# Minibinder contacts with the helix and strand face of PhnG

This site on PhnG, a phosphonate C-P lyase system protein from Bacillaceae, posed a mixed chemical problem: a binder had to cover hydrophobic side chains and satisfy an exposed strand edge amid charges of both signs. All structures were computed, as was each verdict on whether a mutation helped, hurt or made no difference; nothing was measured.

Target sequence: MKRNRRMRILIEGSRDIPKNLAHEIEKNHSLEIIMKPQGALTMIKMRETAKKTLFYLGEVLVTECKVKVSNQVGIGIVTGMEEDLAYQLAVIDAAFKAELSEINEWIPLLEEEEKQMIAAKRLDAAIIQKTKVNFETMDV

Starting 70-residue minibinder: SRVMHTIEDLLRELLYAADDYDLGVRGIEIDGDNIYVNVTFDDTAGDADERAEAAAKEFQAVYKLWRAQQ

Folding the sequences together gives this model.
């Protein structure tokens, strides 16, 4: 499972998942905090020369954490003030880099959460489509 | 201004890429087809220019992939 895919699942899915997975690693392995959860502001500036005017998002707060598990450094990065999540993501990232045996059970769990996230998005889209059809037919 | 979820995905991928080159990020600027990432670094080993040049190629590749999904 690629890093960007698993990080999206952990950030956007149930917050119980990163909490429980990080806790399992804490129980079973030695852990060293390399960089405690810290926030920093990142400037985002967008300009569309083909369209119109300067467009930008301003400053975005990013929380970062680095931990070491089994001689591998894991890095957690999340937008917003998310110290616990950044730590949990760092622990999980280190576990994946170290190829710890716990990962074998994590991959099916993450894939199931991803299916639930996709199913929830499809349900919302279906509700919106039904609303548009009912509105259009009521005019007749 | 409204922050879209896909912009946060781009930022996260850029930050992970920067960290792979031991670079910090102070900001990003998007100008049409190009992205410019303002980086910070520790140049104790004297290789920061080489890391920044390699990272810039990866930042551009990440941006092109993200833009293709818009």
């Amino acid at each position: 499972m690629k890093r960007n895919r698993r990080m999206r699942i952990l950030i956007e899915g149930s917050r119980d998942i990163p909490k429980n997975l990080a806790h399992e690693i804490e129980k079973n392995h030695s852990l060293e905090i390399i960089m405690k959860p810290q926030g920093a502001l990142t400037m985002i500036k967008m300009r569309e020369t083909a369209k119109k005017t300067l467009f930008y998002l301003g400053e975005v707060l990013v929380t970062e954490c680095k931990v070491k598990v089994s001689n591998q450094v894991g890095i957690g990065i999340v937008t917003g003030m998310e110290e616990d999540l950044a730590y949990q993501l760092a622990v999980i990232d280190a576990a994946f880099k170290a190829e710890l045996s716990e990962i074998n059970e994590w991959i099916p769990l993450l894939e199931e959460e991803e299916k639930q996230m996709i199913a929830a998005k499809r349900l919302d889209a279906a509700i919106i489509q039904k609303t548009k059809v009912n509105f259009e037919t009521m005019d007749v | 201004s409204r922050v879209m979820h896909t912009i946060e995905d781009l930022l996260r991928e850029l930050l992970y890429a920067a960290d792979d080159y031991d670079l910090g990020v102070r900001g990003i600027e998007i100008d049409g087809d190009n992205i410019y990432v303002n980086v910070t670094f520790d140049d104790t080993a004297g290789d920061a220019d080489e890391r920044a040049e390699a990272a810039a190629k990866e930042f551009q590749a990440v941006y092109k992939l993200w833009r293709a999904q818009q």

Initially, the binder's first helix laid L11, L15 and Y16 against the target, while I28 and I30 in its first strand paired with the backbone of target M43, K45 and R47. Each candidate was made from the current lead, the best design up to that point, and compared with it.

## The first helix and the strands

Candidate 1 combined R2P, at a loop position without a stable contact, and D19A in the first helix. D19 had touched target I75 and formed a salt bridge with target K66, close to the acidic E64. Predicted binding improved greatly, and this became the current lead. A19 still touched target I75, while binder D22 took up the bridge to K66. Relief of charge repulsion may have helped, but P2 also gained contact with target N4, so the credit could not be divided.

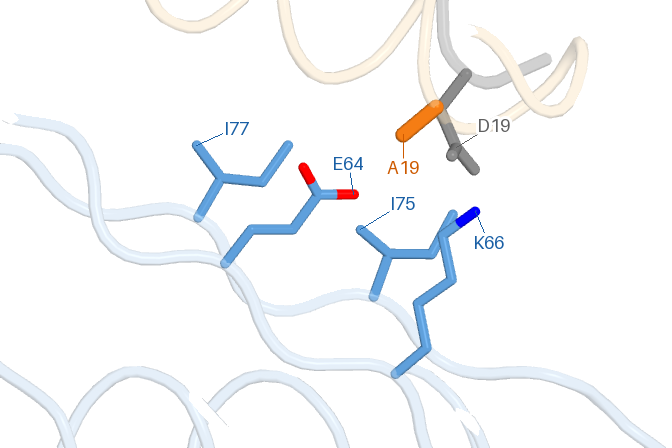
D19A is shown with the old side chain in gray, the new one in orange, and target E64, K66, I75 and I77 in blue. Each close-up shows one of several predicted models, with close polar atoms joined by dashes; the text follows the consensus of the predictions, so the two can differ.

Candidate 2 paired P2A with G27L in the first strand. P2 had rested on target N4, and G27 had grazed target T42 and M43. Predicted binding was essentially unchanged, and neither mutation was kept. A2 met target K2 and L27 covered target M43 and K45, gains possibly offset by binder L11 leaving target V60.

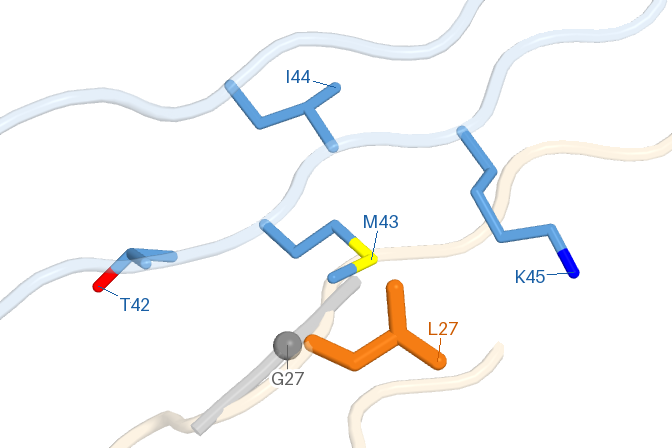
G27L is shown beside target T42, M43, I44 and K45.

Candidate 3 carried F41P, at a second-strand position with no lasting target contact. It scored above the current lead and replaced it. P41 made no stable contact either, but the binder shifted, bringing its I7, E8 and L11 onto target I44, V60 and T42, respectively. The benefit was presumably indirect, perhaps arising from proline's restricted backbone.

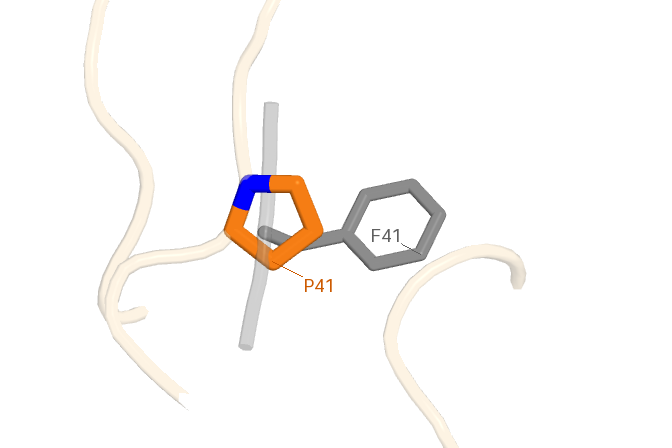
F41P is shown with the old binder overlaid on the new pose and no target residue close enough to draw.

Candidate 4 introduced Y36K, also in the second strand and out of regular contact. It scored level with the current lead and was not retained. The lysine likewise stayed clear of the target, which probably explained the tolerance.

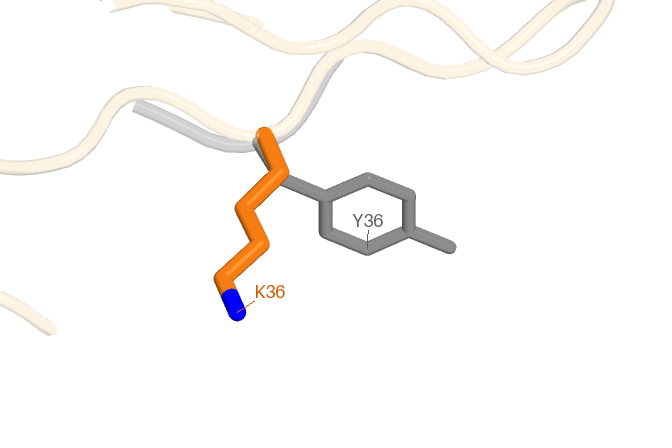
Y36K is shown with no target residue within drawing range.

## The helix face and the paired strand

Candidate 5 joined E8Y and E29Y. In the helix, E8 had lain against target V60 and T79, hydrogen bonding to the latter; in the strand, E29 had touched target K45. Predicted binding was reduced. The tyrosines kept the V60 and K45 contacts, but position 8 lost target T79 and the binder moved. The missing hydrogen bond was a plausible cause, although neither mutation was isolated.

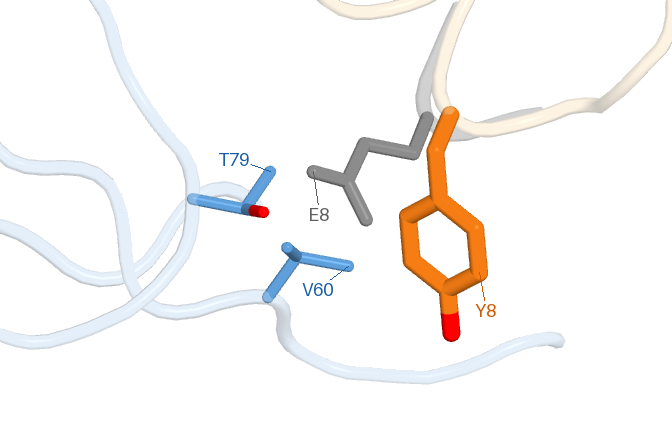
E8Y is shown near target V60 and T79, with the old binder overlaid on the new pose.

In candidate 6, E13D shortened a helix residue salt-bridged to target R8, and I28W enlarged a strand residue resting on target I44. The pair scored far below the current lead. In a shifted pose, D13 lost the bridge, while W28 preserved both backbone pairing and the I44 contact. Either the acid's shorter reach or the ring's bulk could have been responsible.

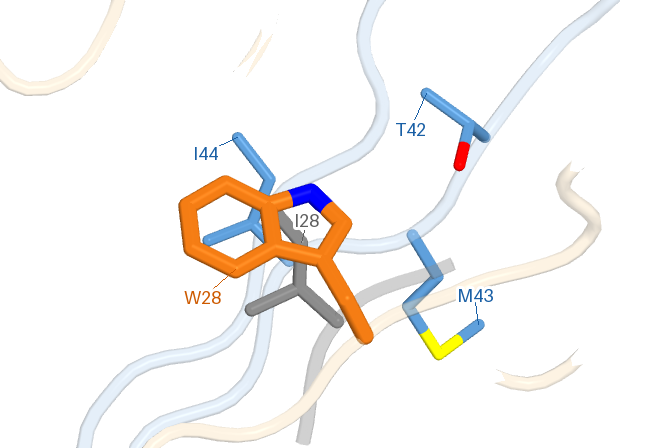
I28W is shown beside target T42, M43 and I44.

Candidate 7 changed only the glutamate lying on target V60 and T79, through E8H. It was inferior by the score. Like tyrosine, histidine retained V60 but lost T79, suggesting that glutamate's hydrogen bond to the threonine mattered.

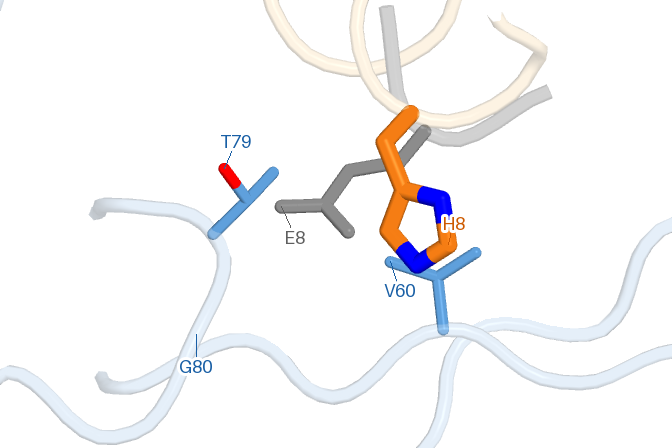
E8H is shown near target V60, T79 and G80.

Candidate 8 placed R12W in the helix, where arginine had only brushed target E12 and T79. Predicted binding fell sharply. W12 settled on target I11, but the binder shifted and its I7 and E8 lost their hold on target I44, V60 and T79. Accommodating the large ring seemed to cost more than its new contact returned.

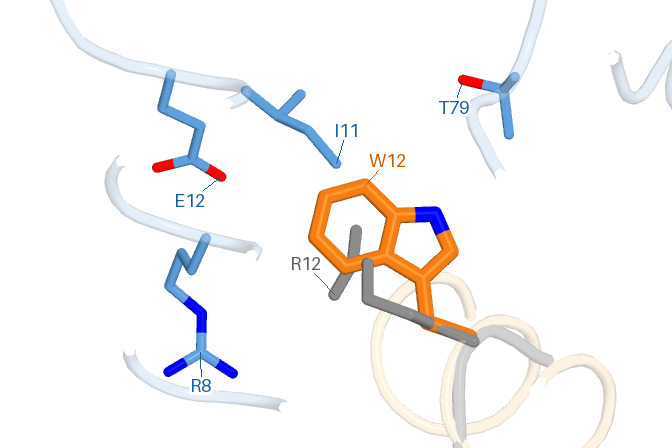
R12W is shown with target R8, I11, E12 and T79, the old binder being overlaid on the new pose.

## The helix end and neighboring loops

Candidate 9 combined D20W and G32L. At the helix end, D20 had touched target K2 and hydrogen bonded to target N4; loop residue G32 had skimmed target R47. The result was far inferior by the score. W20 lay on target N4 and M7 without the hydrogen bonds to N4, and L32 paired with the backbone of target R47. The binder was also repositioned, so added bulk at either site may have disturbed its fit.

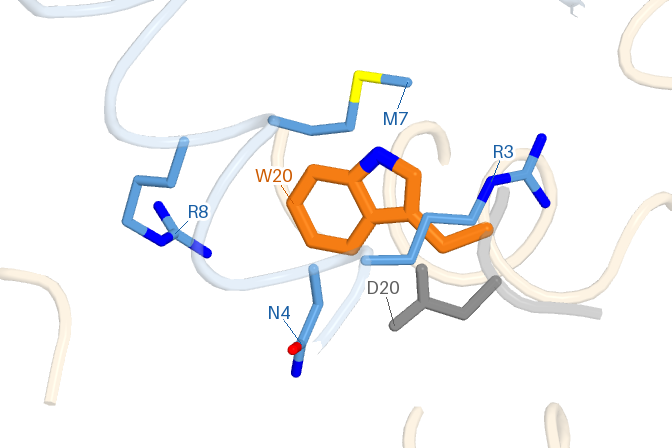
D20W is shown with target R3, N4, M7 and R8, the old binder being overlaid on the new pose.

Candidate 10 carried D22E and D31Y. Loop residue D22 had formed a salt bridge with target R3, while strand residue D31 had touched target R47 and hydrogen bonded to target T49. It scored below the current lead. As the pose changed, E22 lost the bridge and Y31 kept only R47. Either lost polar contact might have accounted for the decline.

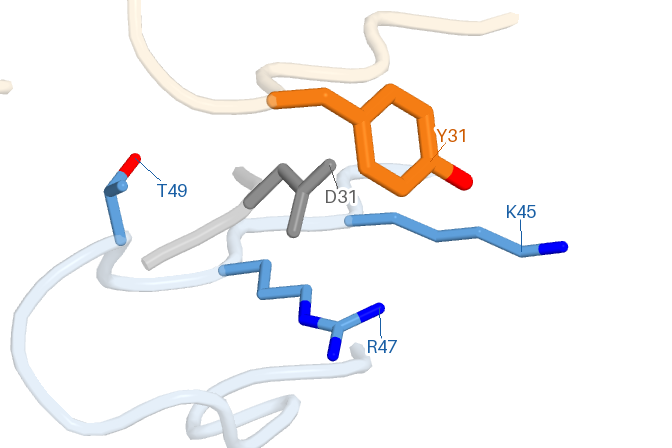
D31Y is shown beside target K45, R47 and T49.

In candidate 11, Y16Q replaced a helix tyrosine that had spread across target M7, R8, I11 and E12 and hydrogen bonded to E12. Predicted binding was reduced. Q16 kept target M7 and found hydrogen bonds to target R3 and the I77 backbone, which apparently did not make up for the ring's broad coverage.

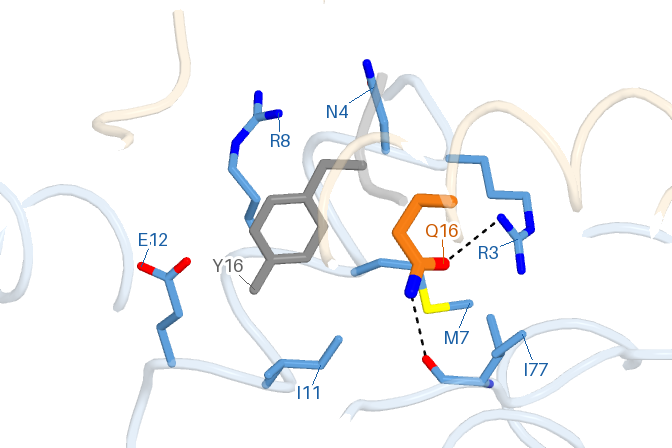
Y16Q is shown among target R3, M7, R8, I11, E12 and I77.

Candidate 12 introduced G24T in the first strand, where glycine had made no persistent contact. It was superior by the score and became the current lead. T24 only grazed target I77, while binder A19 gained a backbone hydrogen bond to target R3 and contact with target N4. Threonine's preference for strands may have steadied this region, since its own contact explained little.

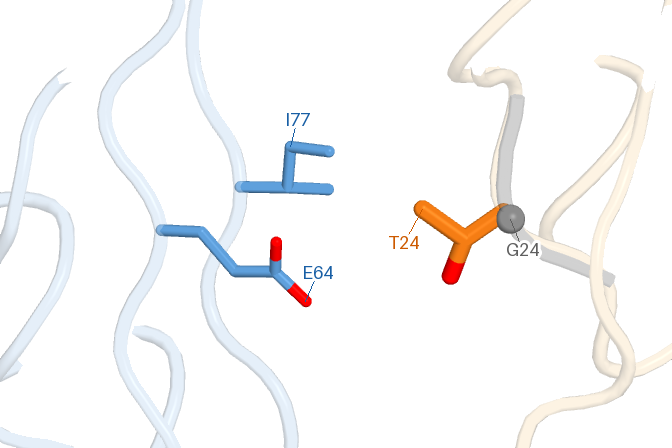
G24T is shown near target E64 and I77.

## Around target R3

Candidate 13 altered two loop aspartates with D22K and D42F. Both had formed salt bridges with target R3, and D42 had also touched target I75. Predicted binding was greatly reduced. The binder moved, leaving its K22 without a regular partner and its F42 against target K66. Removing the negative charge around the arginine was a likely cause, though each mutation's share was unresolved.

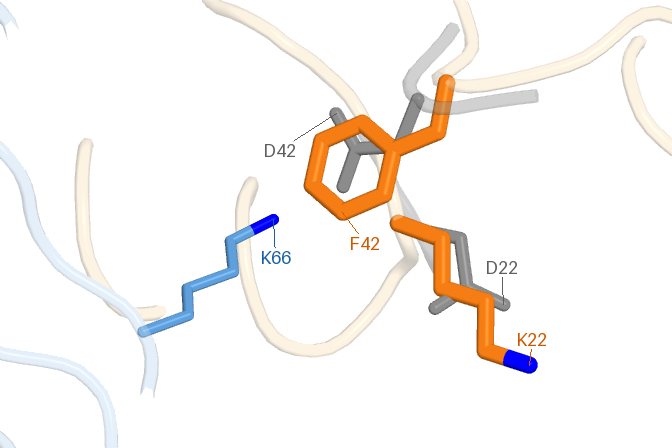
D42F and D22K are shown with target K66, the old binder being overlaid on the new pose.

Candidate 14 combined S1N with the reversion A19D. The terminal S1 had scarcely reached target K121, whereas A19 had nestled against target R3, N4 and M7. It scored far below the current lead. Binder N1 found no stable partner, and in the altered pose D19 again sat by target E64, K66 and I75. Together with candidate 1, this suggested that alanine suited position 19 better than aspartate, although both comparisons included a second mutation.

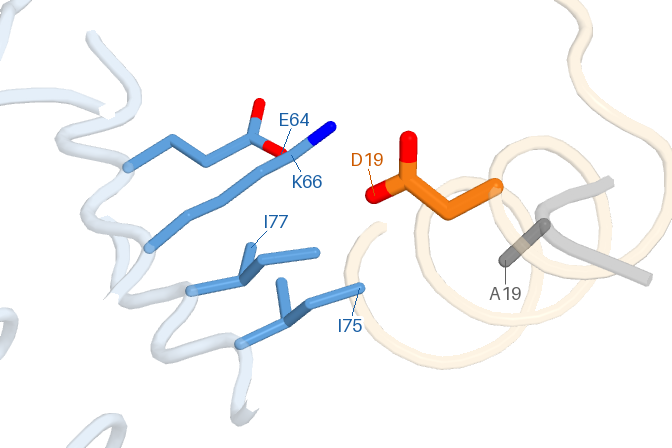
A19D is shown with target E64, K66, I75 and I77, the old binder being overlaid on the new pose.

Candidate 15 made the single mutation D22Q at the loop aspartate bridged to target R3. Predicted binding dropped steeply. Q22 held no lasting contact, and the binder's helix lost contacts with target I44, V60 and T42. Because the glutamate and lysine variants had also lost the bridge, both aspartate's charge and its short length appeared important.

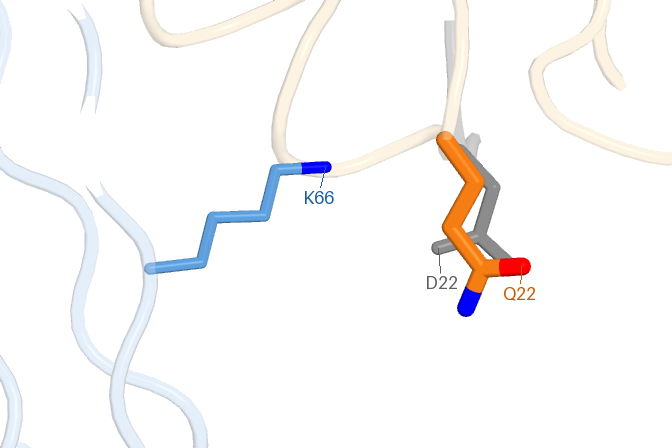
D22Q is shown with target K66, the old binder being overlaid on the new pose.

## Polar contacts on the strand and helix

In candidate 16, E29S trimmed a strand residue that had lain on target K45 and formed a salt bridge with target R47. Predicted binding stayed about the same, and the current lead stood. S29 lost the bridge and made only glancing contact with K45, suggesting that this stretch relied more on backbone pairing than on that side chain.

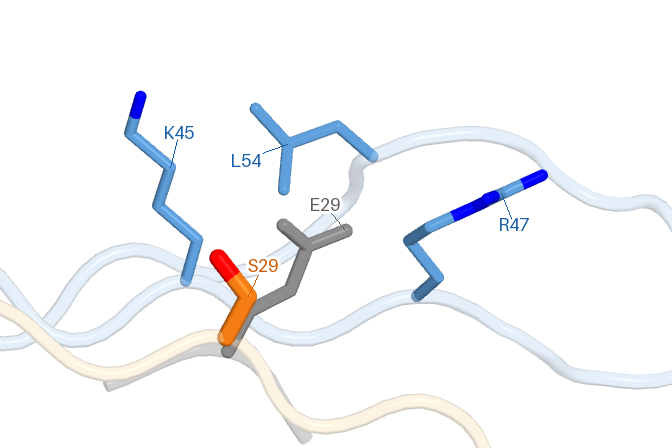
E29S is shown beside target K45, R47 and L54.

Candidate 17 carried D20N, at the helix aspartate that had touched target K2 and hydrogen bonded to target N4 and the R3 backbone. It scored on a par with the current lead and was not adopted. N20 lost the K2 contact but preserved the hydrogen bonds, so shape and polarity probably mattered more here than charge.

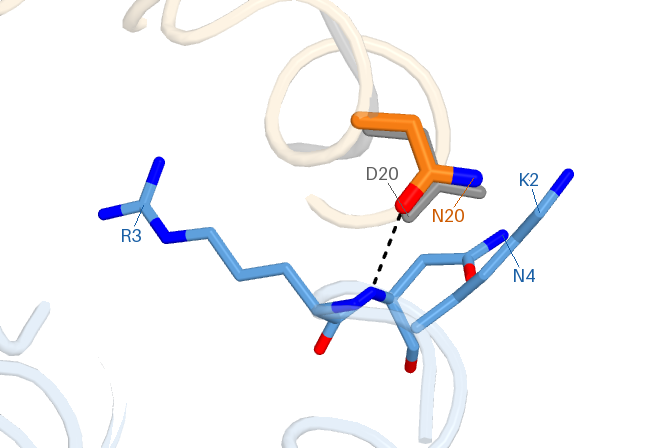
D20N is shown beside target K2, R3 and N4.

## The whole interface

Candidate 12 was the best design overall. It carried R2P, D19A, G24T and F41P, and its predicted binding was far better than that of the start, with a confidently modelled interface.

Final sequence: SPVMHTIEDLLRELLYAAADYDLTVRGIEIDGDNIYVNVTPDDTAGDADERAEAAAKEFQAVYKLWRAQQ

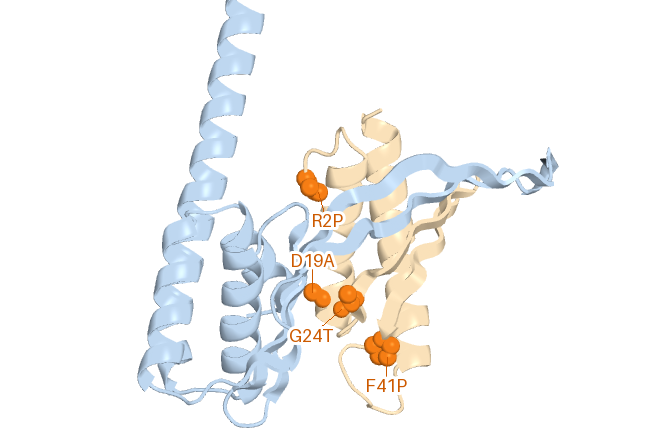
The final complex is shown with the target in pale blue, the binder in pale orange, and side chains that differ from the start as orange spheres.

The predictions favored a binder whose I28 and I30 paired with the target's strand edge while its aliphatic I7, L11 and L15 covered target I44, V60 and I77. Along the binder's helix, they preferred glutamate at 8 for target T79, tyrosine at 16 against the target's helix, a small alanine at 19, and aspartate or asparagine at 20 for target N4. Aspartate at binder position 22 was strongly favored opposite target R3, whereas support for binder E13, D31 and D42 came only from paired mutations. Binder P41 and T24 seemed to help indirectly, and positions 29 and 36 tolerated serine and lysine, respectively.

The changes to avoid, by these predictions, were replacing binder D22 or Y16, putting a ring at 8 or tryptophan at 12 and, less certainly, placing aspartate at 19 or tryptophan at 20 or 28. New contacts from larger side chains generally did not compensate for displacing the binder's helix.